The residue that stands out most in this site is a tryptophan: a broad aromatic surface on a helix, with a proline right after it in the chain. It belongs to the target, DNA-3-methyladenine glycosylase, a DNA repair enzyme that removes damaged bases. The binder is a nanobody, which meets the target mainly through its three variable loops, CDR1, CDR2 and CDR3. No laboratory measurement stands behind what follows; the structures and the effects on binding are all computed.

Target: MDREELLAQMIATPAIDRDFNDWPEVLANYAECLVALQPRLPPEELERLVRVGADFYRTLARAEQYRHMSVWDEQQP

Starting nanobody: QVQLQESGGGLVQAGGSLRLSCAASGYTEVIYEMGWYRQAPGKEREFVAAINNLGYTDYADSVKGRFTISRDNAKNTVYLQMNSLKPEDTAVYYCAARVISLRSKTYWGQGTQVTVSS

A model of the two together, with the target as the first chain:
């Protein structure tokens, strides 16, 4: 399976119906997957996957910032 | 569990300034954003300002240009510098923190009273 086939599989896979504001849960779930895989991963591969997680965090946090002007008003405590 | 402690509230005359502080402690979760809300008597709590771990800030329109949020990462503390205060700014100011967790949650402080007299 190559990268394009794997990307197509990710897009087609059913996922939990989440609000955008729950993106921290997606990142936390990714970290849980890495914890489970860690004993079987070479250290360099784990480090690469952590870097992917860092990119997700920065992308999602930045996207959330652009939404704040409207989203905070809708998410009354 | 995150605990938030506000300080710096008080009574000030219109046109004056106050600086609020919020220190986070007891955290086992990763805090990624902190901010301030306020609630005046008989009104719903409203957003004031927020800052995330990347340094991005956001402000309610009613406070833009007058309030400044900042963060001391070494102390995990946020500050709200409030200038040109108006009687309409009178409220209890609450600190809030959002965390990275398997279940989304927001932690709240107990609040600090800000009163702006004419």
């Amino acid at each position: 399976m190559d990268r394009e086939e794997l990307l197509a599989q990710m897009i087609a896979t059913p996922a939990i119906d989440r609000d955008f504001n729950d993106w921290p849960e997606v990142l936390a779930n990714y970290a849980e997957c890495l914890v489970a895989l860690q004993p079987r991963l070479p250290p360099e591969e784990l480090e690469r996957l952590v870097r992917v997680g860092a990119d997700f965090y920065r992308t999602l946090a930045r996207a959330e910032q652009y939404r704040h002007m409207s989203v905070w008003d809708e998410q009354q405590p | 569990q995150v605990q938030l402690q506000e300080s710096g509230g008080g009574l000030v005359q219109a046109g004056g300034s106050l600086r609020l502080s919020c220190a986070a402690s007891g955290y086992t979760e990763v805090i990624y954003e902190m901010g301030w809300y306020r609630q005046a008597p008989g009104k719903e709590r409203e957003f004031v300002a927020a800052i995330n771990n990347l340094g991005y800030t956001d402000y309610a329109d009613s406070v833009k240009g007058r309030f400044t949020i900042s963060r001391d990462n070494a102390k995990n503390t946020v500050y709200l510098q409030m200038n040109s205060l108006k009687p309409e700014d009178t409220a209890v100011y609450y600190c809030a923190a959002r965390v990275i967790s398997l279940r989304s949650k927001t932690y709240w402080g107990q609040g600090t009273q800000v009163t702006v007299s004419s």

Numbering simply runs along each chain as shown, not by an antibody scheme. The tryptophan is the target's Trp23. Around it lie greasy helix residues (Leu27, Ala28), a second aromatic pair (Tyr57, Trp72) and a good deal of negative charge (Asp22, Glu25, Glu32, Glu64, Glu74). In the starting model, the binder's Tyr32 and Ile100 cover Trp23 and Pro24, Leu102 rests on Ala28, Asn29 and Glu32, and Arg98 pairs with Glu64. The binder's Glu33 also lies near Glu64, negative beside negative. Each variant below is compared with the baseline, meaning the best design so far, which at first is the starting nanobody.

What happens with Thr57Ser, in CDR2? In the baseline, the backbone of Thr57 hydrogen-bonds to the target's Gln65.

Prediction: binding is essentially unchanged, and the baseline stays. Ser57 now makes only slight contact with Gln65, and the backbone bond is no longer seen. The edit removes just one methyl group and keeps the hydroxyl, which probably explains the small effect.

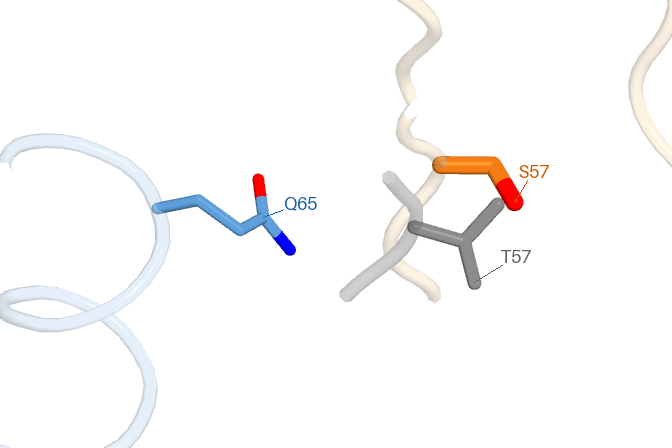
The edit Thr57Ser beside the target's Gln65, with the old side chain in gray, the new one in orange and the target residue in blue. In every panel, a dashed line is a polar contact in that particular model; the description keeps to bonds found in a majority of the models.

What does Tyr32Phe/Ile100Phe/Ser104Leu do? Tyr32, in CDR1, lies against the target's Trp23, Pro24 and Tyr57. Ile100, in CDR3, covers Trp23, Pro24, Leu27 and Ala28. Ser104, also in CDR3, hydrogen-bonds to Asp22 and Glu25 through its side chain, and to Glu25 through its backbone.

Prediction: the variant is predicted to bind worse, so the baseline stays. The model does not place the new side chains reliably, so their contacts cannot be read. Two hydroxyl groups disappear at a polar, charged site, which may contribute, but the three edits cannot be separated here.

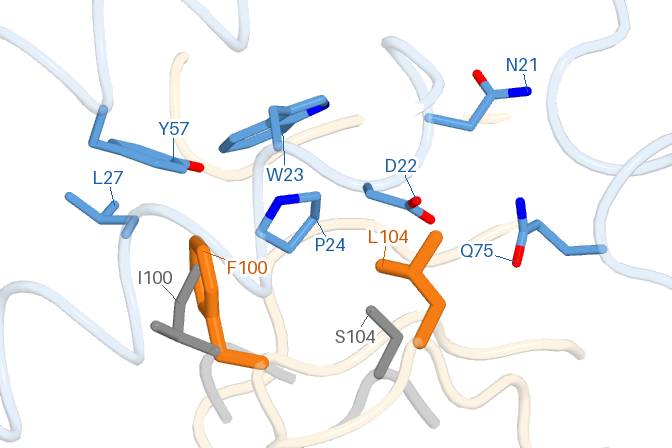
The edits Ile100Phe and Ser104Leu, drawn with target residues including Asp22, Trp23, Pro24, Leu27 and Tyr57.

How does Asn52Ser/Asn53Thr/Leu102Phe fare? The two CDR2 asparagines make only slight contact, Asn52 with the target's Ala61 and Asn53 with its Tyr57. Leu102, in CDR3, sits against Ala28, Asn29 and Glu32.

Prediction: a loss, and the baseline is kept. No dependable placement of the new residues is available. Leu102 has the most contact to lose, but this variant alone cannot say which edit matters.

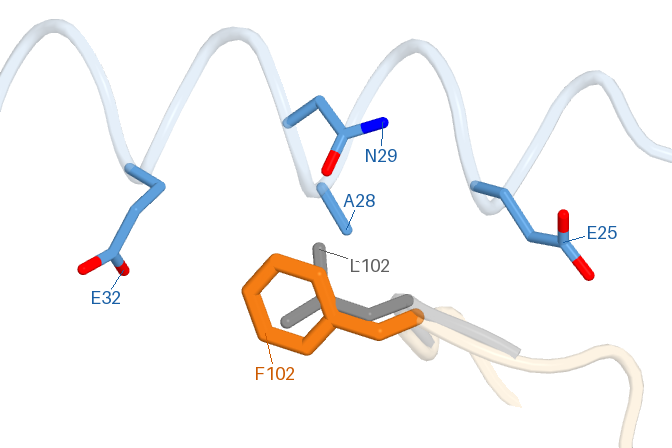
The edit Leu102Phe near the target's Glu25, Ala28, Asn29 and Glu32.

What follows from Arg98Ile, in CDR3? Arg98 forms a salt bridge with the target's Glu64.

Prediction: the edit is predicted to weaken binding, and Arg98 remains. The contacts of Ile98 are not resolved with confidence. Isoleucine carries no charge, so it cannot replace the salt bridge, and that is the likely cause.

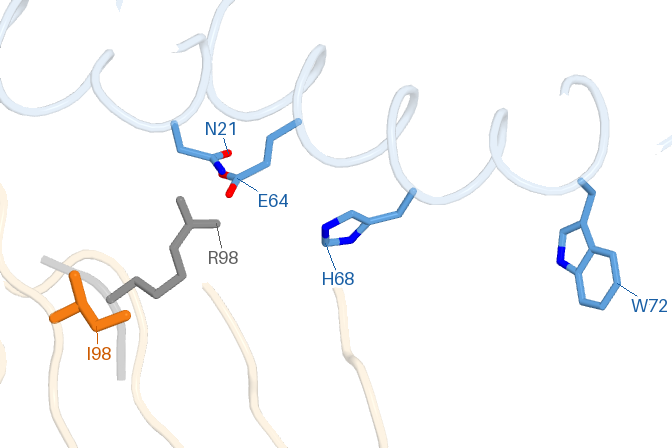
The edit Arg98Ile, with the target's Asn21, Glu64, His68 and Trp72.

What does Leu102Phe do alone? In the baseline, Leu102 still rests on the target's Ala28, Asn29 and Glu32.

Prediction: inferior by the score, so leucine stays. The edit is therefore enough to cause a loss without the CDR2 changes that accompanied it earlier. The position of Phe102 is uncertain; perhaps its larger ring does not fit well where leucine did.

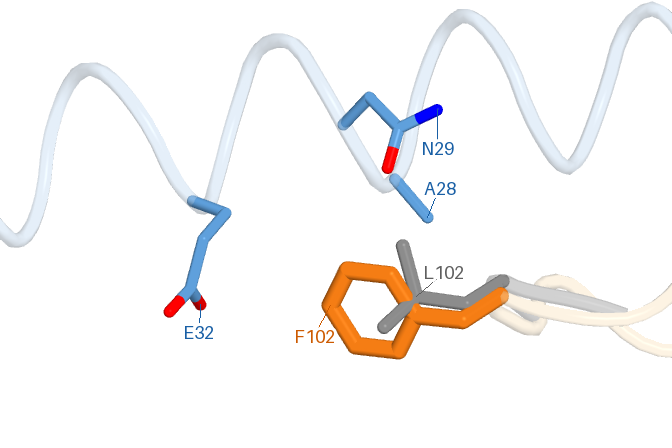
The single edit Leu102Phe beside the target's Ala28, Asn29 and Glu32.

And Asn52Thr/Asp58Tyr/Ser101Tyr? Asn52 makes slight contact with the target's Ala61. Asp58, in CDR2, lies against His68. Ser101, in CDR3, lightly touches Pro24, Glu25 and Ala28.

Prediction: this variant is expected to bind less well than the baseline, which is retained. The model leaves the new contacts unclear. Two of the edits bring in large aromatic rings, and crowding is possible, but nothing here isolates it.

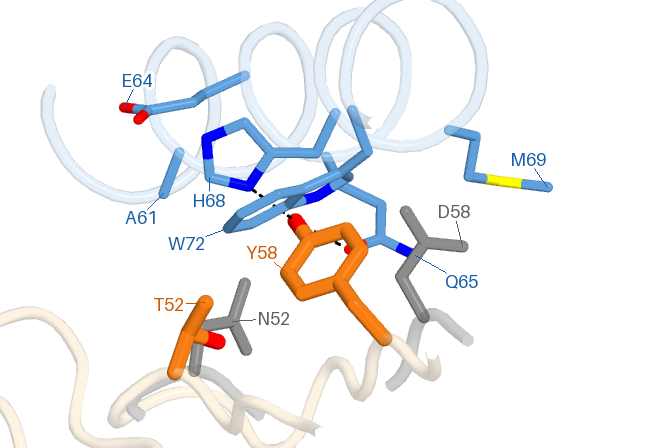
The edits Asp58Tyr and Asn52Thr, with target residues including Ala61, Gln65, His68 and Trp72.

What changes with Glu33Arg, in CDR1? Glu33 sits close to the target's Glu64, a residue of the same charge.

Prediction: a gain, and the edit is carried forward into a new baseline. Arg33 forms a salt bridge with the target's Glu74. Elsewhere, the binder's Tyr37 now rests on Glu74, Arg98 hydrogen-bonds to the backbone of Asn21, and Ser104 touches Asp22. A positive charge suits this acidic patch better than a negative one, which is the likely reason.

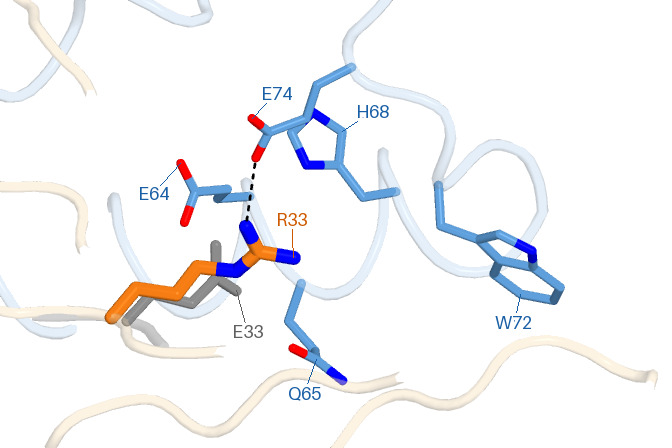
The edit Glu33Arg among the target's Glu64, Gln65, His68, Trp72 and Glu74.

What does Arg103Lys do, in CDR3? Arg103 has only slight contact with the target's Glu25.

Prediction: about level with the baseline, which is not replaced. Lys103 makes the same slight contact with Glu25. The edit keeps the positive charge at a residue that touches little, so a small effect is unsurprising.

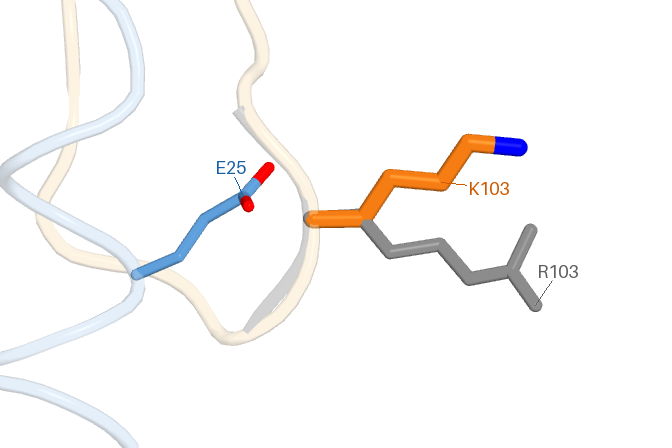
The edit Arg103Lys beside the target's Glu25.

How does Tyr56Leu/Ser101Ile/Leu102Trp compare? Tyr56, in CDR2, lies against the target's Arg62 and Gln65. Ser101 lightly touches Pro24, Glu25 and Ala28, and Leu102 rests on Ala28, Asn29 and Glu32.

Prediction: a large loss, and none of the edits is kept. The new contacts cannot be trusted. The variant puts greasy bulk at two neighboring CDR3 positions, a plausible source of trouble, though the edits are not separated.

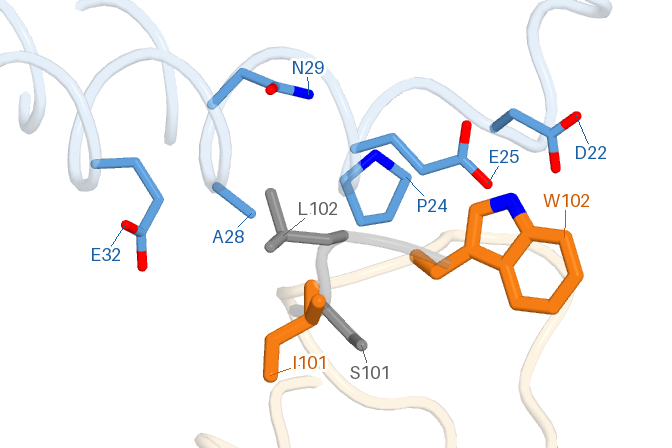
The edits Leu102Trp and Ser101Ile, with the variant laid onto the earlier design's pose, near target residues including Pro24, Ala28, Asn29 and Glu32.

What follows from Tyr32His, in CDR1? In the current baseline, Tyr32 covers the target's Trp23, Pro24 and Tyr57, and both touches and hydrogen-bonds to Glu64.

Prediction: the edit is predicted to strengthen binding, and His32 joins the baseline. It lies against Trp23, Tyr57 and Ala61 and hydrogen-bonds to Tyr57 and Glu64. Arg98 gains a salt bridge with Asp22, while Ile100 picks up Tyr57 and gives up Trp23. Histidine is smaller than tyrosine yet still aromatic and polar, which may suit this mixed surface.

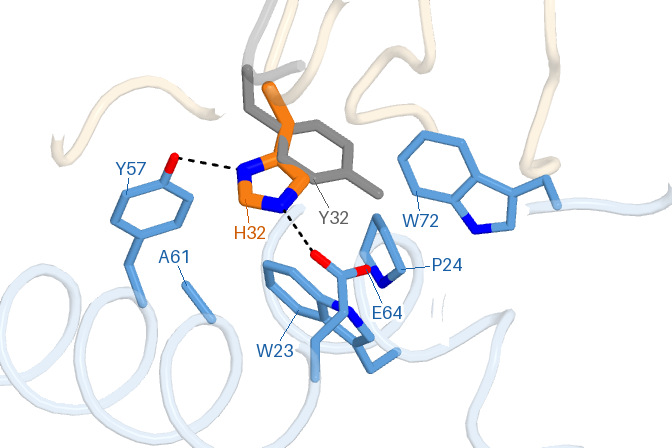
The edit Tyr32His with target residues including Trp23, Pro24, Tyr57, Ala61 and Glu64.

What does Ile100Phe do by itself, in CDR3? Ile100 now packs against the target's Pro24, Leu27 and Tyr57.

Prediction: binding is predicted to be weaker, so isoleucine stays. Phe100 keeps those contacts and adds Trp23. The cost appears next door: the binder's His32 loses its hydrogen bond and packing with Tyr57, and its contact with Ala61. The larger ring probably disturbs His32.

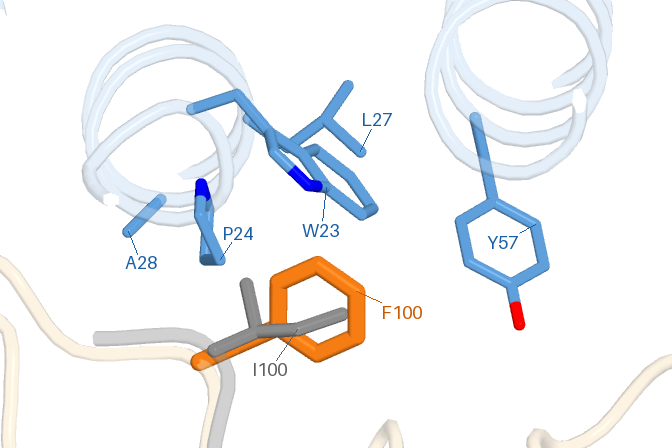
The edit Ile100Phe among the target's Trp23, Pro24, Leu27, Ala28 and Tyr57.

And Arg98Phe/Ile100Pro/Ser101Val, all in CDR3? Arg98 hydrogen-bonds to the backbone of the target's Asn21 and forms a salt bridge with Asp22. Ile100 covers Pro24, Leu27 and Tyr57, while Ser101 makes slight contact with Pro24, Glu25 and Ala28.

Prediction: far inferior by the score, and the baseline stands. No new contact is modeled with confidence. Phenylalanine cannot supply arginine's charge, which fits the earlier loss with Arg98Ile, but how the three edits share the damage is unknown.

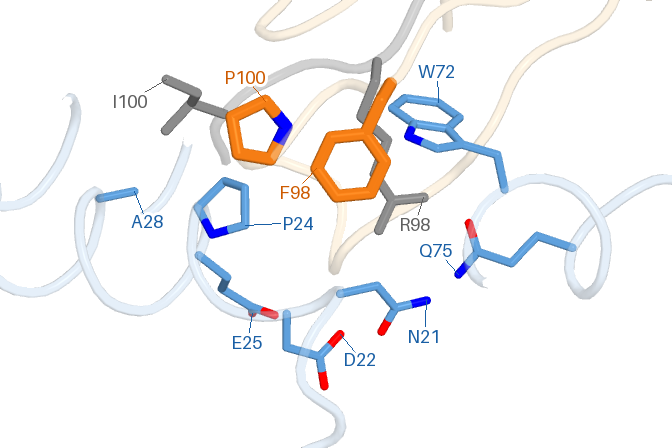
The edits Arg98Phe and Ile100Pro, with target residues including Asn21, Asp22, Pro24, Glu25 and Trp72.

How does Arg33Pro/Ser101Asn/Leu102Val fare? In this baseline Arg33 only lightly touches the target's Glu64 and Val71. Ser101 is similarly light on Pro24, Glu25 and Ala28, and Leu102 rests on Ala28, Asn29 and Glu32.

Prediction: binding is expected to be much worse, and the edits are dropped. Their contacts remain unresolved. The variant removes a positive charge and shortens a greasy side chain; either could hurt, and neither is isolated.

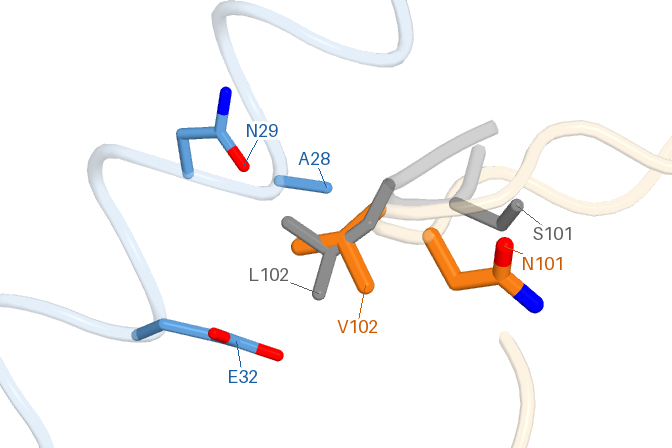
The edits Leu102Val and Ser101Asn near the target's Ala28, Asn29 and Glu32.

What does Tyr56Leu do alone, in CDR2? Tyr56 lies against the target's Arg62 and Gln65.

Prediction: no real change, and tyrosine remains in the baseline. Leu56 still rests on Arg62 and Gln65. The whole pose shifts somewhat, and the binder's Asn53 now packs on Tyr57. Leucine seems able to supply enough nonpolar contact here without an aromatic ring.

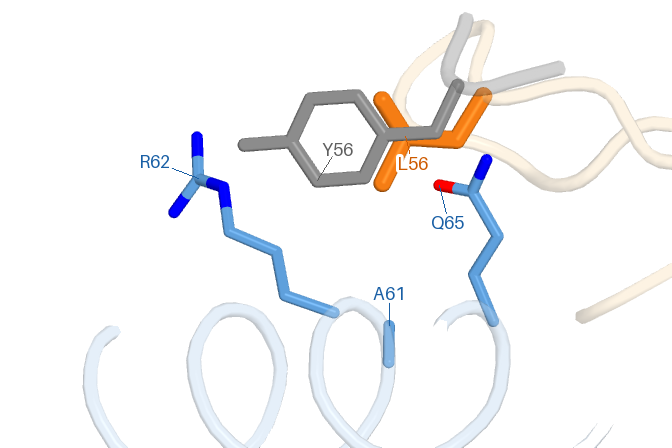
The edit Tyr56Leu beside the target's Ala61, Arg62 and Gln65.

What happens with Asp58Asn/Ala96Gly/Thr106Tyr? Asp58, in CDR2, has slight contact with the target's Gln65 and His68. In CDR3, neither Ala96 nor Thr106 has a steady contact with the target.

Prediction: a gain, and all three edits enter the baseline. Asn58 packs on and hydrogen-bonds to Trp72, Gly96 lightly touches Pro77, and Tyr106 hydrogen-bonds to Gln76 while covering Gln76 and Pro77. The binder's Tyr37 also reaches Gln76, and His32 now touches Glu64; Arg98 loses its bond to the Asn21 backbone, and Ser104 its packing on Glu25. The added contacts plausibly outweigh the lost ones, but no single edit can claim the gain.

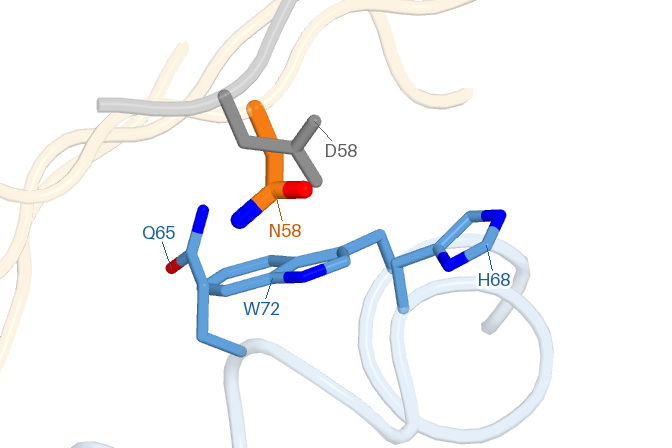
The edit Asp58Asn with the target's Gln65, His68 and Trp72.

What does Leu102Asp do, in CDR3? Leu102 rests on the target's Ala28, Asn29 and Glu32.

Prediction: a large loss, and leucine stays. Asp102 has no steady contact with the target. Arg98 gains a salt bridge with Glu64 and Ile100 touches Trp23, but Arg33 loses its salt bridge with Glu64, His32 its contact with Glu64, and the binder's Glu44 its hydrogen bond to Gln75. A negative side chain is a poor replacement for a greasy one near Glu32, which probably underlies the loss.

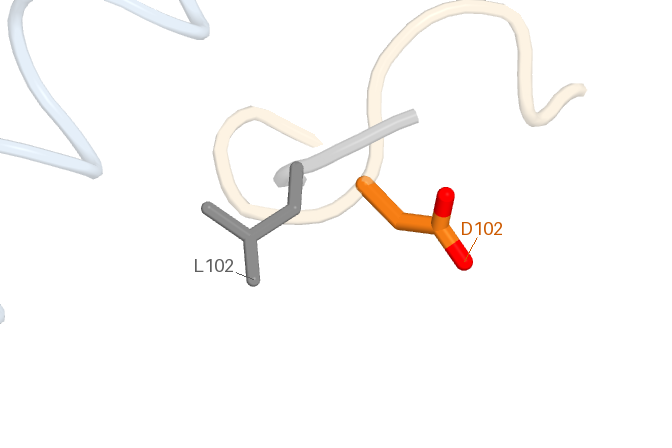
The edit Leu102Asp, with the old binder laid onto the new pose and no target residue close enough to be drawn.

How does Arg33Lys/Ile100Phe/Ser104Ala compare? Arg33 forms a salt bridge with the target's Glu64 and packs on Trp72. Ile100 covers Pro24, Leu27, Ala28 and Tyr57. Ser104 hydrogen-bonds to Asp22 and Glu25 through its side chain, and to Glu25 through its backbone.

Prediction: inferior to the baseline, which is kept. Lys33 holds the salt bridge and the Trp72 contact, adding Val71. Phe100 gains Trp23 but loses Ala28, and Ala104 keeps only the backbone bond. Arg98 gains contacts with Asn21 and Pro24, while His32 loses Tyr57 and Glu64 as packing partners and its bond to Tyr57. Since Ile100Phe alone also costs His32 its hold on Tyr57, the larger ring is a likely contributor, though not proven to be the only one.

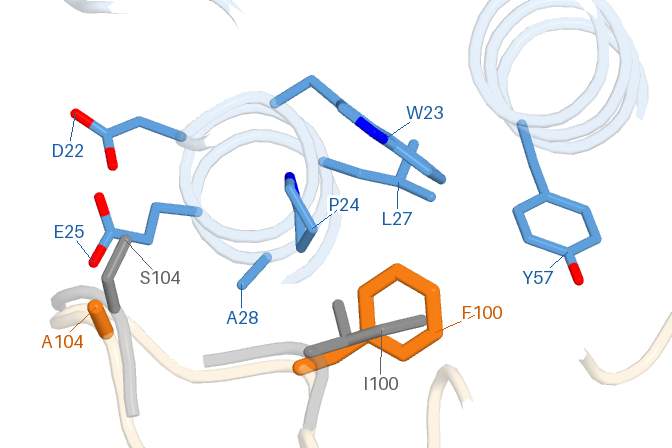
The edits Ile100Phe and Ser104Ala, with target residues including Asp22, Trp23, Glu25, Leu27 and Tyr57.

What does Arg33Leu do, in CDR1? Arg33 bridges to the target's Glu64 and packs on Trp72.

Prediction: the edit is predicted to weaken binding, and arginine stays. Leu33 has no steady contact with the target, and the pose shifts. Arg98 regains the Asn21 backbone and touches Pro24, and the binder's Trp108 meets Trp72; in exchange, His32 loses Glu64, Tyr37 its bond to the Gln76 backbone, and Glu44 its bond to Gln75. Leucine has no charge to offer Glu64, the simplest explanation.

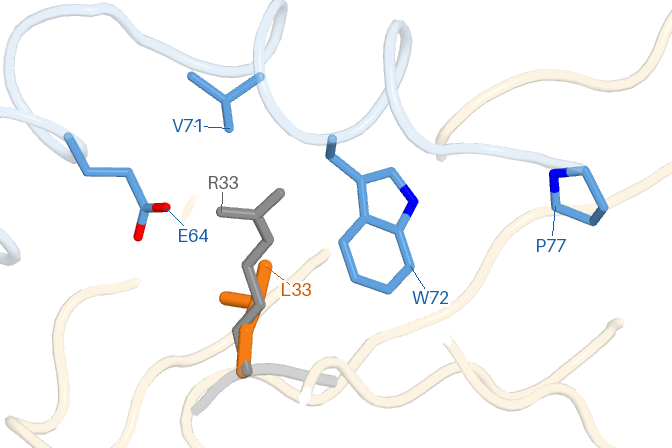
The edit Arg33Leu near the target's Glu64, Val71, Trp72 and Pro77.

The best design overall is therefore the baseline carrying Glu33Arg, Tyr32His and Asp58Asn/Ala96Gly/Thr106Tyr. It is predicted to bind far better than the starting nanobody, with moderate confidence in its modeled interface.

Final nanobody: QVQLQESGGGLVQAGGSLRLSCAASGYTEVIHRMGWYRQAPGKEREFVAAINNLGYTNYADSVKGRFTISRDNAKNTVYLQMNSLKPEDTAVYYCGARVISLRSKYYWGQGTQVTVSS

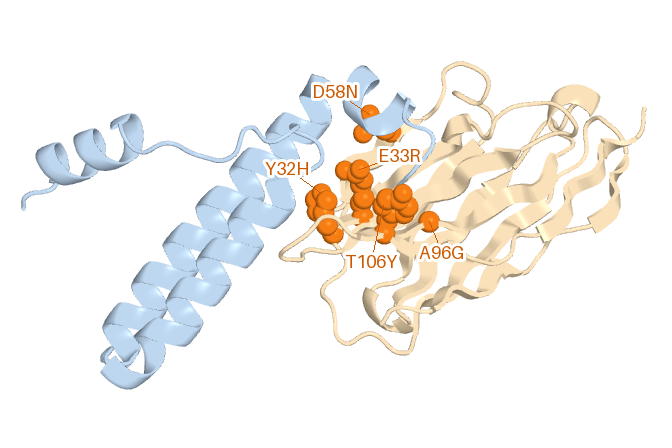
The whole final complex, with the target in pale blue, the binder in pale orange and the side chains that differ from the start as orange spheres.

What does this target want from a binder? The predictions favor a positive charge at binder position 33, facing the target's acidic Glu64 and Glu74. Arginine improves on glutamate, and leucine alone loses; lysine keeps the salt bridge but is seen only with other edits. Position 98 also favors arginine: isoleucine alone is worse, even though arginine's partners change between models and in the final one it bonds to the backbone of Pro77.

Around Trp23 and Tyr57, a polar aromatic residue works at position 32, with histidine favored over tyrosine. Its neighbor at 100 should stay a medium-sized greasy residue: isoleucine fits, while phenylalanine loses even alone. Position 102 wants leucine against Ala28, Asn29 and Glu32. Phenylalanine and aspartate each lose alone there, and tryptophan and valine appear only in losing combinations.

Ser104 is worth keeping for its hydrogen bonds to Asp22 and Glu25, although its replacements were never tried alone. Asn58 and Tyr106 offer promising contacts with Trp72, Gln76 and Pro77, but their gain is shared with Gly96. Positions 56, 57 and 103 tolerate the mild single edits tried, so they look less demanding. What to avoid, on these predictions, is negative charge at 33 or 102, loss of charge at 33 or 98, and extra bulk at 100 or 102.